Reading a helix-and-strand minibinder against a hemerythrin-like domain, one mutation at a time

The target is a hemerythrin-like domain-containing protein from Bacteroidota. Domains of this family are typically helical bundles that hold a metal center.

Target sequence: MSKEFFIWRDNFSVGNQIIDDQHKKLIAIINRLYQSYMDKKQVDEISSIMKELADYTRYHFTTEENLIREKKYPFIAEHIKEHDFFIEELRNFKEQFDSSPSILTLKVMTFLQKWLKEHILVNDQKYKEYIVR

The binder is a minibinder of 93 residues.

Starting design: RKKHRLRASALDKSISDDEFREIFEEVKEFSREALEEFDIDPDDVSMEFSLDLDDKTIYIDVEAPDSVLEKAIMALLVHVNNNVDGLSALELE

Folding the sequences together gives this model.
Amino acid sequence: MSKEFFIWRDNFSVGNQIIDDQHKKLIAIINRLYQSYMDKKQVDEISSIMKELADYTRYHFTTEENLIREKKYPFIAEHIKEHDFFIEELRNFKEQFDSSPSILTLKVMTFLQKWLKEHILVNDQKYKEYIVR
Amino acid sequence: RKKHRLRASALDKSISDDEFREIFEEVKEFSREALEEFDIDPDDVSMEFSLDLDDKTIYIDVEAPDSVLEKAIMALLVHVNNNVDGLSALELE
Repeated sequence: MSKEFFIWRDNFSVGNQIIDDQHKKLIAIINRLYQSYMDKKQVDEISSIMKELADYTRYHFTTEENLIREKKYPFIAEHIKEHDFFIEELRNFKEQFDSSPSILTLKVMTFLQKWLKEHILVNDQKYKEYIVR
Repeated sequence: RKKHRLRASALDKSISDDEFREIFEEVKEFSREALEEFDIDPDDVSMEFSLDLDDKTIYIDVEAPDSVLEKAIMALLVHVNNNVDGLSALELE
């Protein structure tokens, strides 16, 4: 059976294929980070995946923020605050990993899954009606 | 043997008690299944399940030898979070 750490489910959809594809890409990067941890991959490889995650997250949040701003989503300020928090946490994890490679732990993987799942299923669903018009 | 507590809460806090109890039964089912899916000997792992209907929160207390505990927790996180709807991701308390 598949033992993927984080599986896309259809109820994650926000009704926009560009955003949904980007969410799937974020999930895929997180799964590669998990697998690298489980496989005990070299520090440089894991650090590269963490950089990819941080870079793609910024790209995705910019795309999402531009779309919901264009659609005049009234709670965008709160949504951006959630995005800024996650970006800062990713930066902190990456710096900690580069300084002390033993930092990547079960707690970090749990945080990544929990935050993204809840963000998609709760916060992103709130803008869905504005972008499907 | 070490012990950790996992928790998760209902995504919709207005969920009825009966609906939340159904989610709780799913959590128990998939938690037990997770041990098998990750090739963990169930005799090595003790799990105690509880719920708080007021906070709509589910707890799993996991006890296992140090050599198995991280794998058991990871199996629960992966399997439960991927199979149970209506619930936040499990997290270590």

Every structure and every outcome below is computed; no laboratory measurement of binding stands behind them.

The starting design lays its second helix across the target. Near the start of that stretch, the binder's Glu70, Ile73 and Met74 meet target Leu106, and Glu70 also hydrogen-bonds to target Tyr37. Further along, Leu77 rests against target Thr110, and Asn81 hydrogen-bonds to target Gln113. Asn82 reaches the backbone of the target's N-terminal loop at Glu4, Phe5 and Ile7. On one flank, the binder's first helix brings Glu37 and Phe38 to target Met1 and Lys3. On the other, a loop and the fourth strand, residues 87 to 92, run beside target Lys114, Lys117 and Glu118. The target side is rich in lysine, but it also has greasy patches.

Each trial changes the working design, meaning the best one so far.

Trial 1. In the loop just before the binder's fourth strand, what does Leu87 to Phe do?
Prediction: the mutation is computed to be neutral, so the working design keeps Leu87. Leu87 makes a backbone hydrogen bond to target Lys117; Phe87 loses it and only grazes that lysine. Elsewhere, Met74 lets go of target Phe5. These losses carry no visible penalty, and the contacts don't say why.

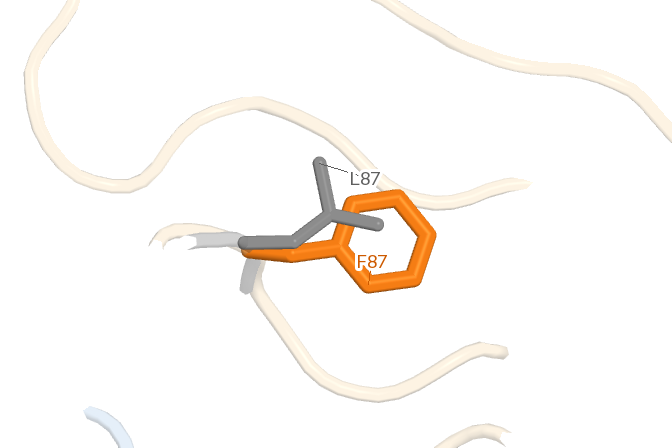
Leu87 to Phe, with the old side chain in gray and the new one in orange; target residues would be blue, but none is close enough to be drawn. The close-ups each come from a single predicted structure, whose polar contacts are dashed; the discussion ignores those that don't recur across predictions.

Trial 2. In the middle of the second helix, how does Leu77 to Val fare?
Prediction: this one is computed to be favorable, and Val77 joins the working design. Both side chains rest against target Thr110, so the contact list hardly changes. Valine is smaller and still nonpolar, which may simply suit the space better.

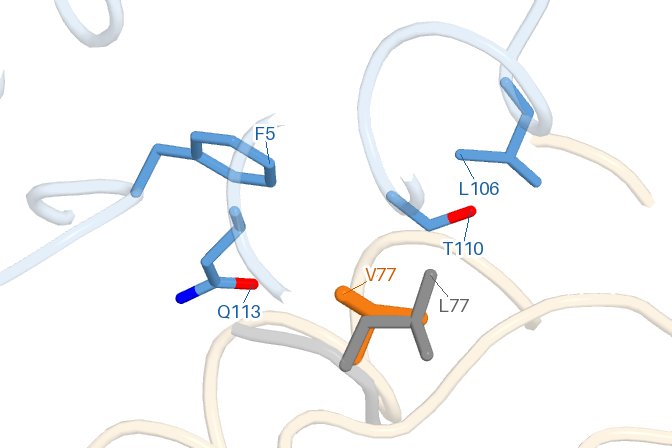
Leu77 to Val, beside target Phe5, Leu106, Thr110 and Gln113.

Trial 3. On the fourth strand, can Ala89 to Gln be accommodated?
Prediction: strongly unfavorable, by computation, and Ala89 stays. Alanine sits against target Gln113 and Lys114. With glutamine the model can't settle on a reliable placement, so there are no new contacts to read. A likely reason is size: the longer side chain may not fit where alanine does.

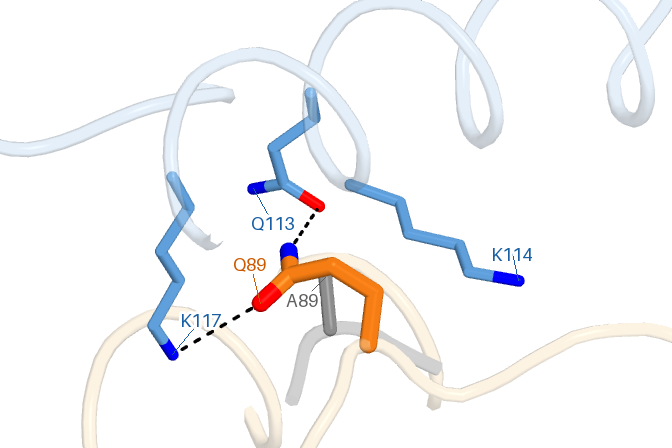
Ala89 to Gln, near target Gln113, Lys114 and Lys117.

Trial 4. On the first helix, what follows from Glu37 to Trp?
Prediction: the swap is computed to be unfavorable, and the working design keeps Glu37. Glu37 forms a salt bridge with target Lys3. Trp37 instead lies against target Met1 and Lys3 and adds a backbone hydrogen bond to Lys3, while neighboring Phe38 loses its contact there. Glu91 gains a salt bridge with target Lys114. The loss of a negative charge facing Lys3 probably outweighs these gains.

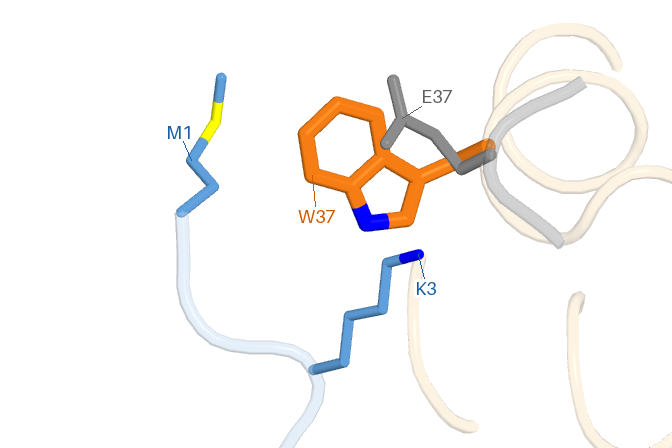
Glu37 to Trp, facing target Met1 and Lys3.

Trial 5. Now that Val77 is in place, what does Leu87 to Phe do?
Prediction: here the mutation is computed to be favorable, and Phe87 is carried forward. As before, the backbone hydrogen bond to target Lys117 goes and phenylalanine makes only slight contact with it. This time Val78 gains contact with target Lys3, while Ala89 loses Gln113. The different verdict suggests that the effect depends on the surrounding sequence, though the contacts don't show how.

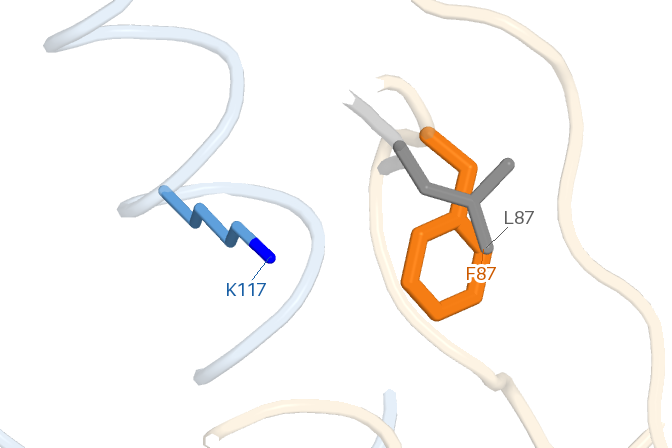
Leu87 to Phe in the Val77 background, near target Lys117.

Trial 6. On the second helix, what is the effect of Met74 to Ser?
Prediction: computed to be favorable, so Ser74 enters the working design. Methionine covers target Phe5, Tyr34, Met38 and Leu106; serine makes only light contact with the last three. Meanwhile Glu70, one helical turn away, gains a salt bridge with target Lys40. The smaller side chain may leave room for that arrangement, but this is an inference.

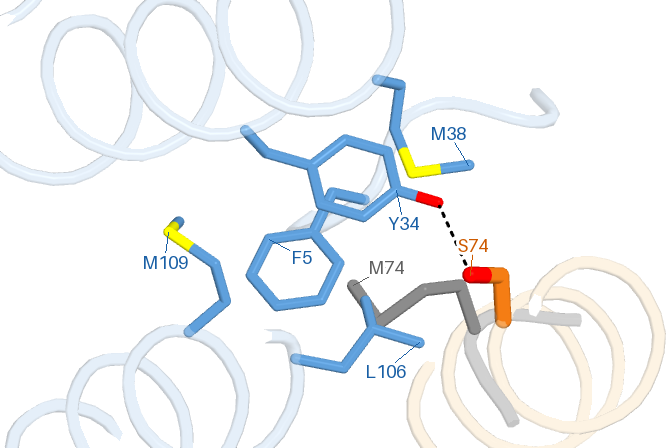
Met74 to Ser, among target Phe5, Tyr34, Met38, Leu106 and Met109.

Trial 7. What happens on the fourth strand with Leu90 to Ser?
Prediction: it is computed to be strongly unfavorable, and Leu90 remains. Leucine has only a slight contact with target Thr110, yet with serine the model finds no dependable placement for the binder. Since so little target contact is at stake, Leu90 may matter more as a greasy residue supporting the binder's own fold.

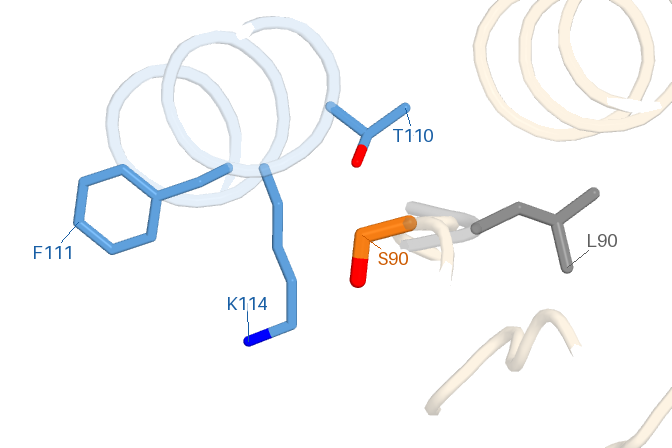
Leu90 to Ser, laid onto the earlier design's pose, with target Thr110, Phe111 and Lys114.

Trial 8. Toward the end of the second helix, does Asn81 to Gln change the fit?
Prediction: yes, and the change is computed to be unfavorable; Asn81 stays. Asparagine hydrogen-bonds to target Gln113 through its side chain and to Lys117 through its backbone. Glutamine touches both residues but makes neither hydrogen bond. Leu11, Ser88 and Glu91 also lose contacts with the target. The same amide group on a longer chain seems to sit less well here.

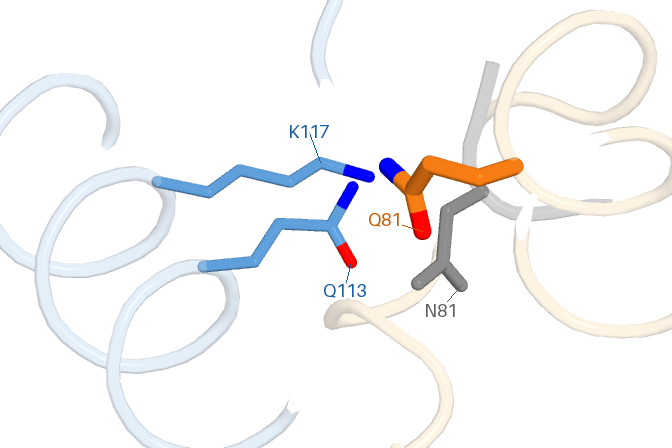
Asn81 to Gln, beside target Gln113 and Lys117.

Trial 9. Next door, what does Asn82 to Leu do?
Prediction: a strongly unfavorable result is computed, and the working design retains Asn82. The asparagine side chain hydrogen-bonds to the backbone of target Glu4, Phe5 and Ile7, and its own backbone bonds to Arg9. With leucine, no trustworthy placement emerges. Leucine's side chain can't form hydrogen bonds, which plausibly explains much of the loss.

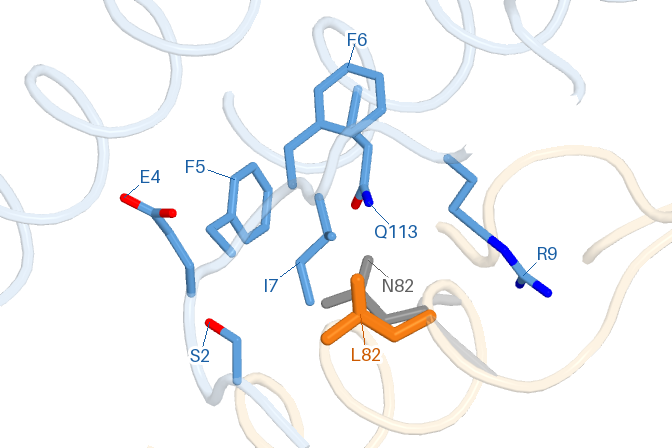
Asn82 to Leu, laid onto the earlier design's pose, with target residues Ser2 to Arg9 and Gln113 nearby.

Trial 10. How does the working design respond to Leu90 to Ser together with Glu93 to Gln, at the binder's C-terminal end?
Prediction: the pair is computed to be strongly unfavorable, and neither mutation is kept. Leu90 lightly meets target Thr110 and Glu93 lightly meets Lys107; the double variant has no reliable placement. Leu90 to Ser does similar harm alone, so the pair reveals little about Glu93.

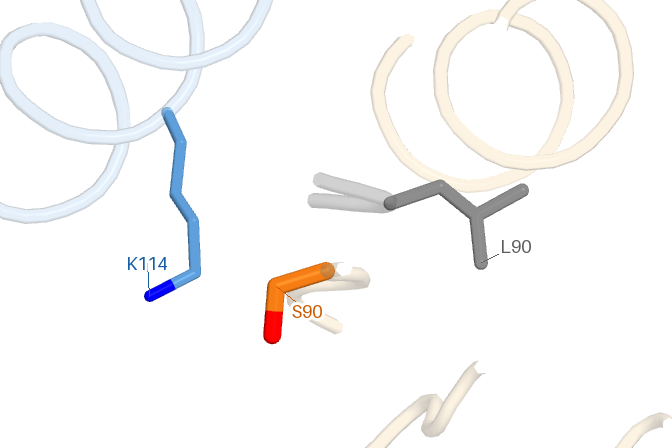
Leu90 to Ser from the paired variant, near target Lys114.

Trial 11. Would a small nonpolar residue serve at the same strand position, as in Leu90 to Ala?
Prediction: no; the mutation is computed to be strongly unfavorable, and Leu90 stays. Alanine does settle against target Lys114, and Ser74 gains contact with Leu106. But Phe38 and Val78 lose Lys3, and Glu70 loses its salt bridge with Lys40. Alanine is nonpolar but small, so leucine's bulk probably matters too.

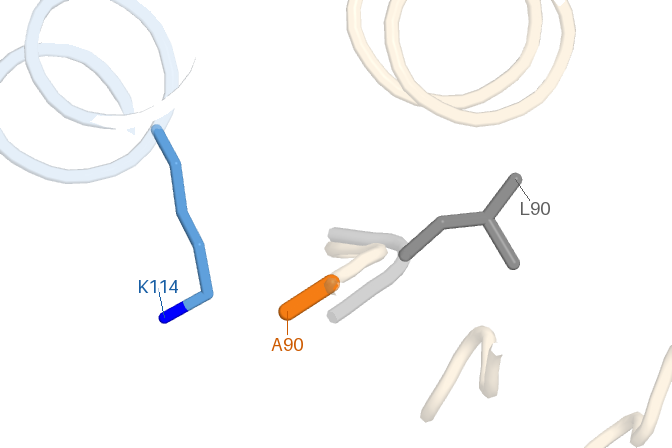
Leu90 to Ala, with the old binder laid onto the new pose and target Lys114 shown.

Trial 12. Can a longer polar side chain replace the helix asparagine, as in Asn82 to Lys?
Prediction: the replacement is computed to be unfavorable, leaving Asn82 in place. Lysine keeps the contact with target Ile7 and the backbone hydrogen bond to Arg9. Its side chain, however, bonds to the backbone of Ser2 rather than Glu4, Phe5 and Ile7. Being able to hydrogen-bond is apparently not enough; asparagine's shorter reach seems to suit this loop better.

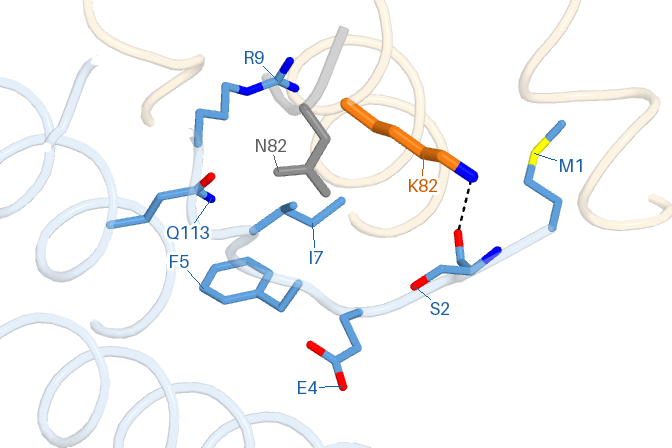
Asn82 to Lys, among target Met1, Ser2, Glu4, Phe5, Ile7, Arg9 and Gln113.

Trial 13. In mid-helix, what does Val77 to Asn bring?
Prediction: unfavorable, as computed, so Val77 is retained. Valine sits firmly against target Thr110, whereas asparagine has only light contact with Thr110 and Gln113. Ser88 loses its backbone hydrogen bond to Lys117, and Glu91 loses Thr110. A polar side chain seems less suited to this spot than a nonpolar one.

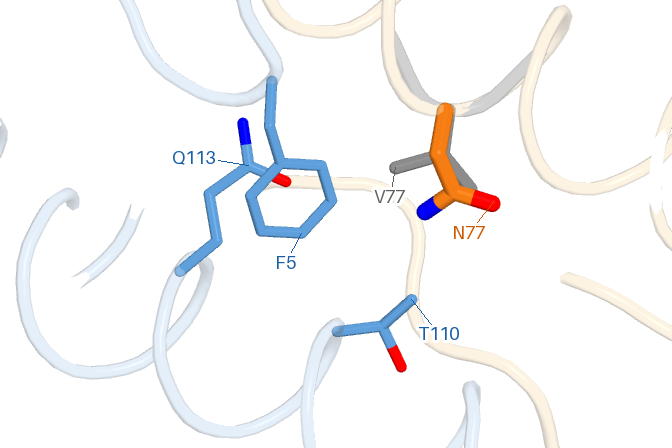
Val77 to Asn, near target Phe5, Thr110 and Gln113.

Trial 14. On the same helix, how is Ser74 to Pro tolerated?
Prediction: it is computed to be unfavorable, and Ser74 stays. Proline actually makes firmer contact with target Met38 and Leu106. In exchange, Glu70 loses its contacts with Tyr37 and its salt bridge with Lys40. Proline often disturbs a helix, which may be what upsets this neighbor.

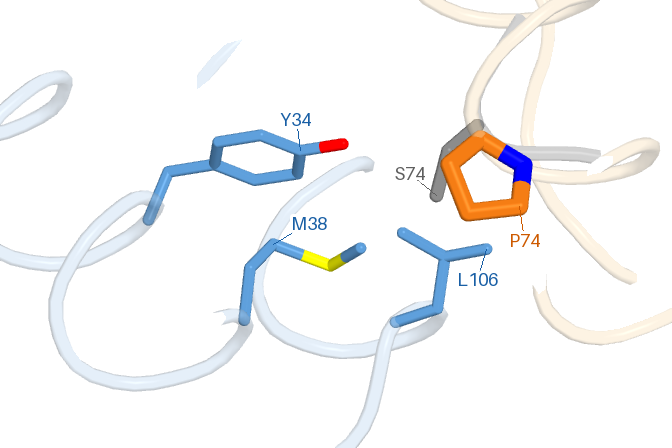
Ser74 to Pro, with target Tyr34, Met38 and Leu106.

Trial 15. What if the acidic residue itself goes, in Glu70 to Val?
Prediction: the outcome is computed to be neutral, and the working design keeps Glu70. Glutamate holds target Tyr37 by a hydrogen bond and Lys40 by a salt bridge, and touches Leu106. Valine gives these up for contact with Met38, while Ser88 gains a hydrogen bond to Glu118. Greasy contact may roughly offset the lost polar links.

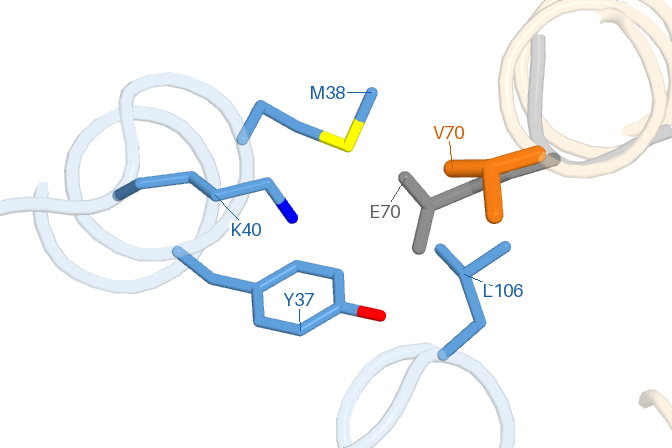
Glu70 to Val, facing target Tyr37, Met38, Lys40 and Leu106.

Trial 16. What do Asn81 to Asp, on the helix, and Ser88 to Trp, on the strand, do together?
Prediction: the pair is computed to be favorable, and both mutations are carried forward. Asp81 keeps the hydrogen bond to target Gln113 and gains a salt bridge with Lys117, as its negative charge allows. Trp88 keeps the backbone hydrogen bond to Lys117 but gives up serine's contacts with Lys114 and Glu118. Phe87 now reaches Leu121. This trial alone can't divide the credit.

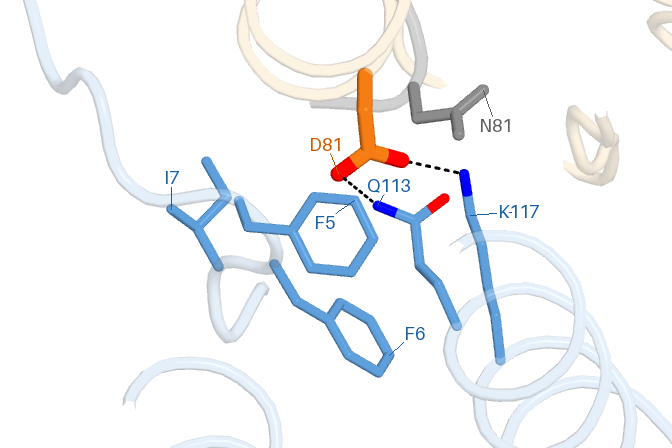
Asn81 to Asp from the paired variant, near target Phe5, Phe6, Ile7, Gln113 and Lys117.

Trial 17. With Asp81 kept, what does Trp88 to Ser do?
Prediction: the reversal is computed to be strongly unfavorable, so Trp88 stays. Serine hydrogen-bonds to target Glu118, and Glu91 gains a salt bridge with Lys114. But Phe87 loses Leu121, Val77 loses Phe5, and Asn82 loses its bond to the backbone of Glu4. Trp88 therefore matters in this background, perhaps because its bulk helps hold its neighbors in place.

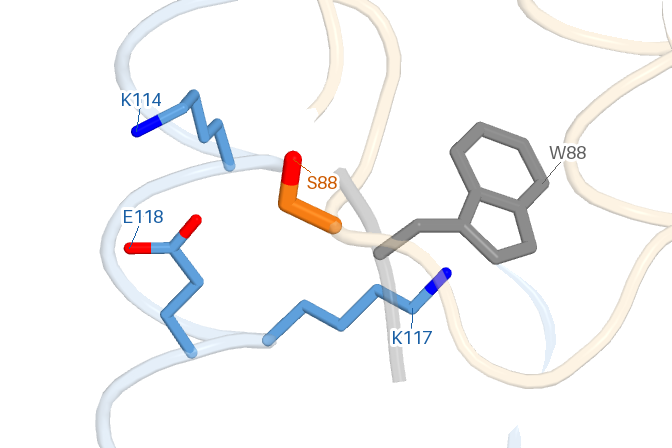
Trp88 to Ser, beside target Lys114, Lys117 and Glu118.

The best design is the one from trial 16, carrying Ser74, Val77, Asp81, Phe87 and Trp88. It is predicted to be far better than the starting design, with a confidently modeled interface.

Final design: RKKHRLRASALDKSISDDEFREIFEEVKEFSREALEEFDIDPDDVSMEFSLDLDDKTIYIDVEAPDSVLEKAISALVVHVDNNVDGFWALELE

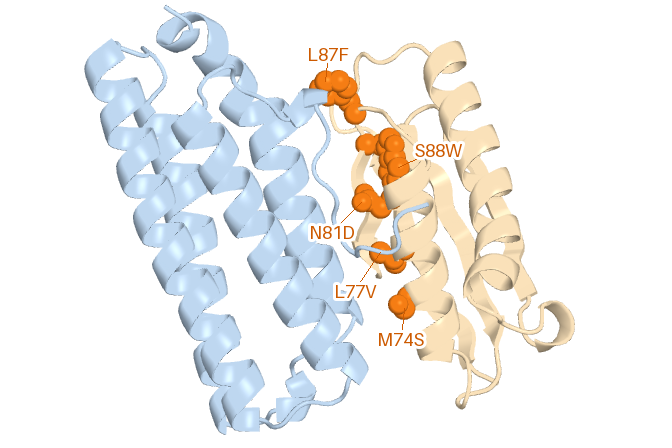
The whole final complex, with the target in pale blue, the binder in pale orange, and the side chains that differ from the start as orange spheres.

What does this target want from a binder? The predictions favor a helix whose side chains are matched closely to their neighbors. At position 77, against target Thr110, they favor compact, nonpolar valine over leucine or asparagine. At 74, serine does better than methionine, and proline is best avoided. At 82, asparagine suits the backbone of the target's N-terminal loop; leucine and lysine do not replace it well. At 81, a short side chain facing Gln113 and Lys117 is preferred to glutamine. Aspartate adds a fitting charge, but its separate benefit is untested.

Around the helix, the predictions favor glutamate over tryptophan at 37, near target Lys3. Acid is not essential everywhere, since valine at 70 does about as well as glutamate. On the strand, keep alanine at 89 rather than glutamine, and leucine at 90, where both serine and alanine do badly despite its slight target contact. Tryptophan at 88 is strongly favored once Asp81 is present. Phenylalanine at 87 helps only after Val77 is in place, a reminder to retest a neutral mutation when its surroundings change.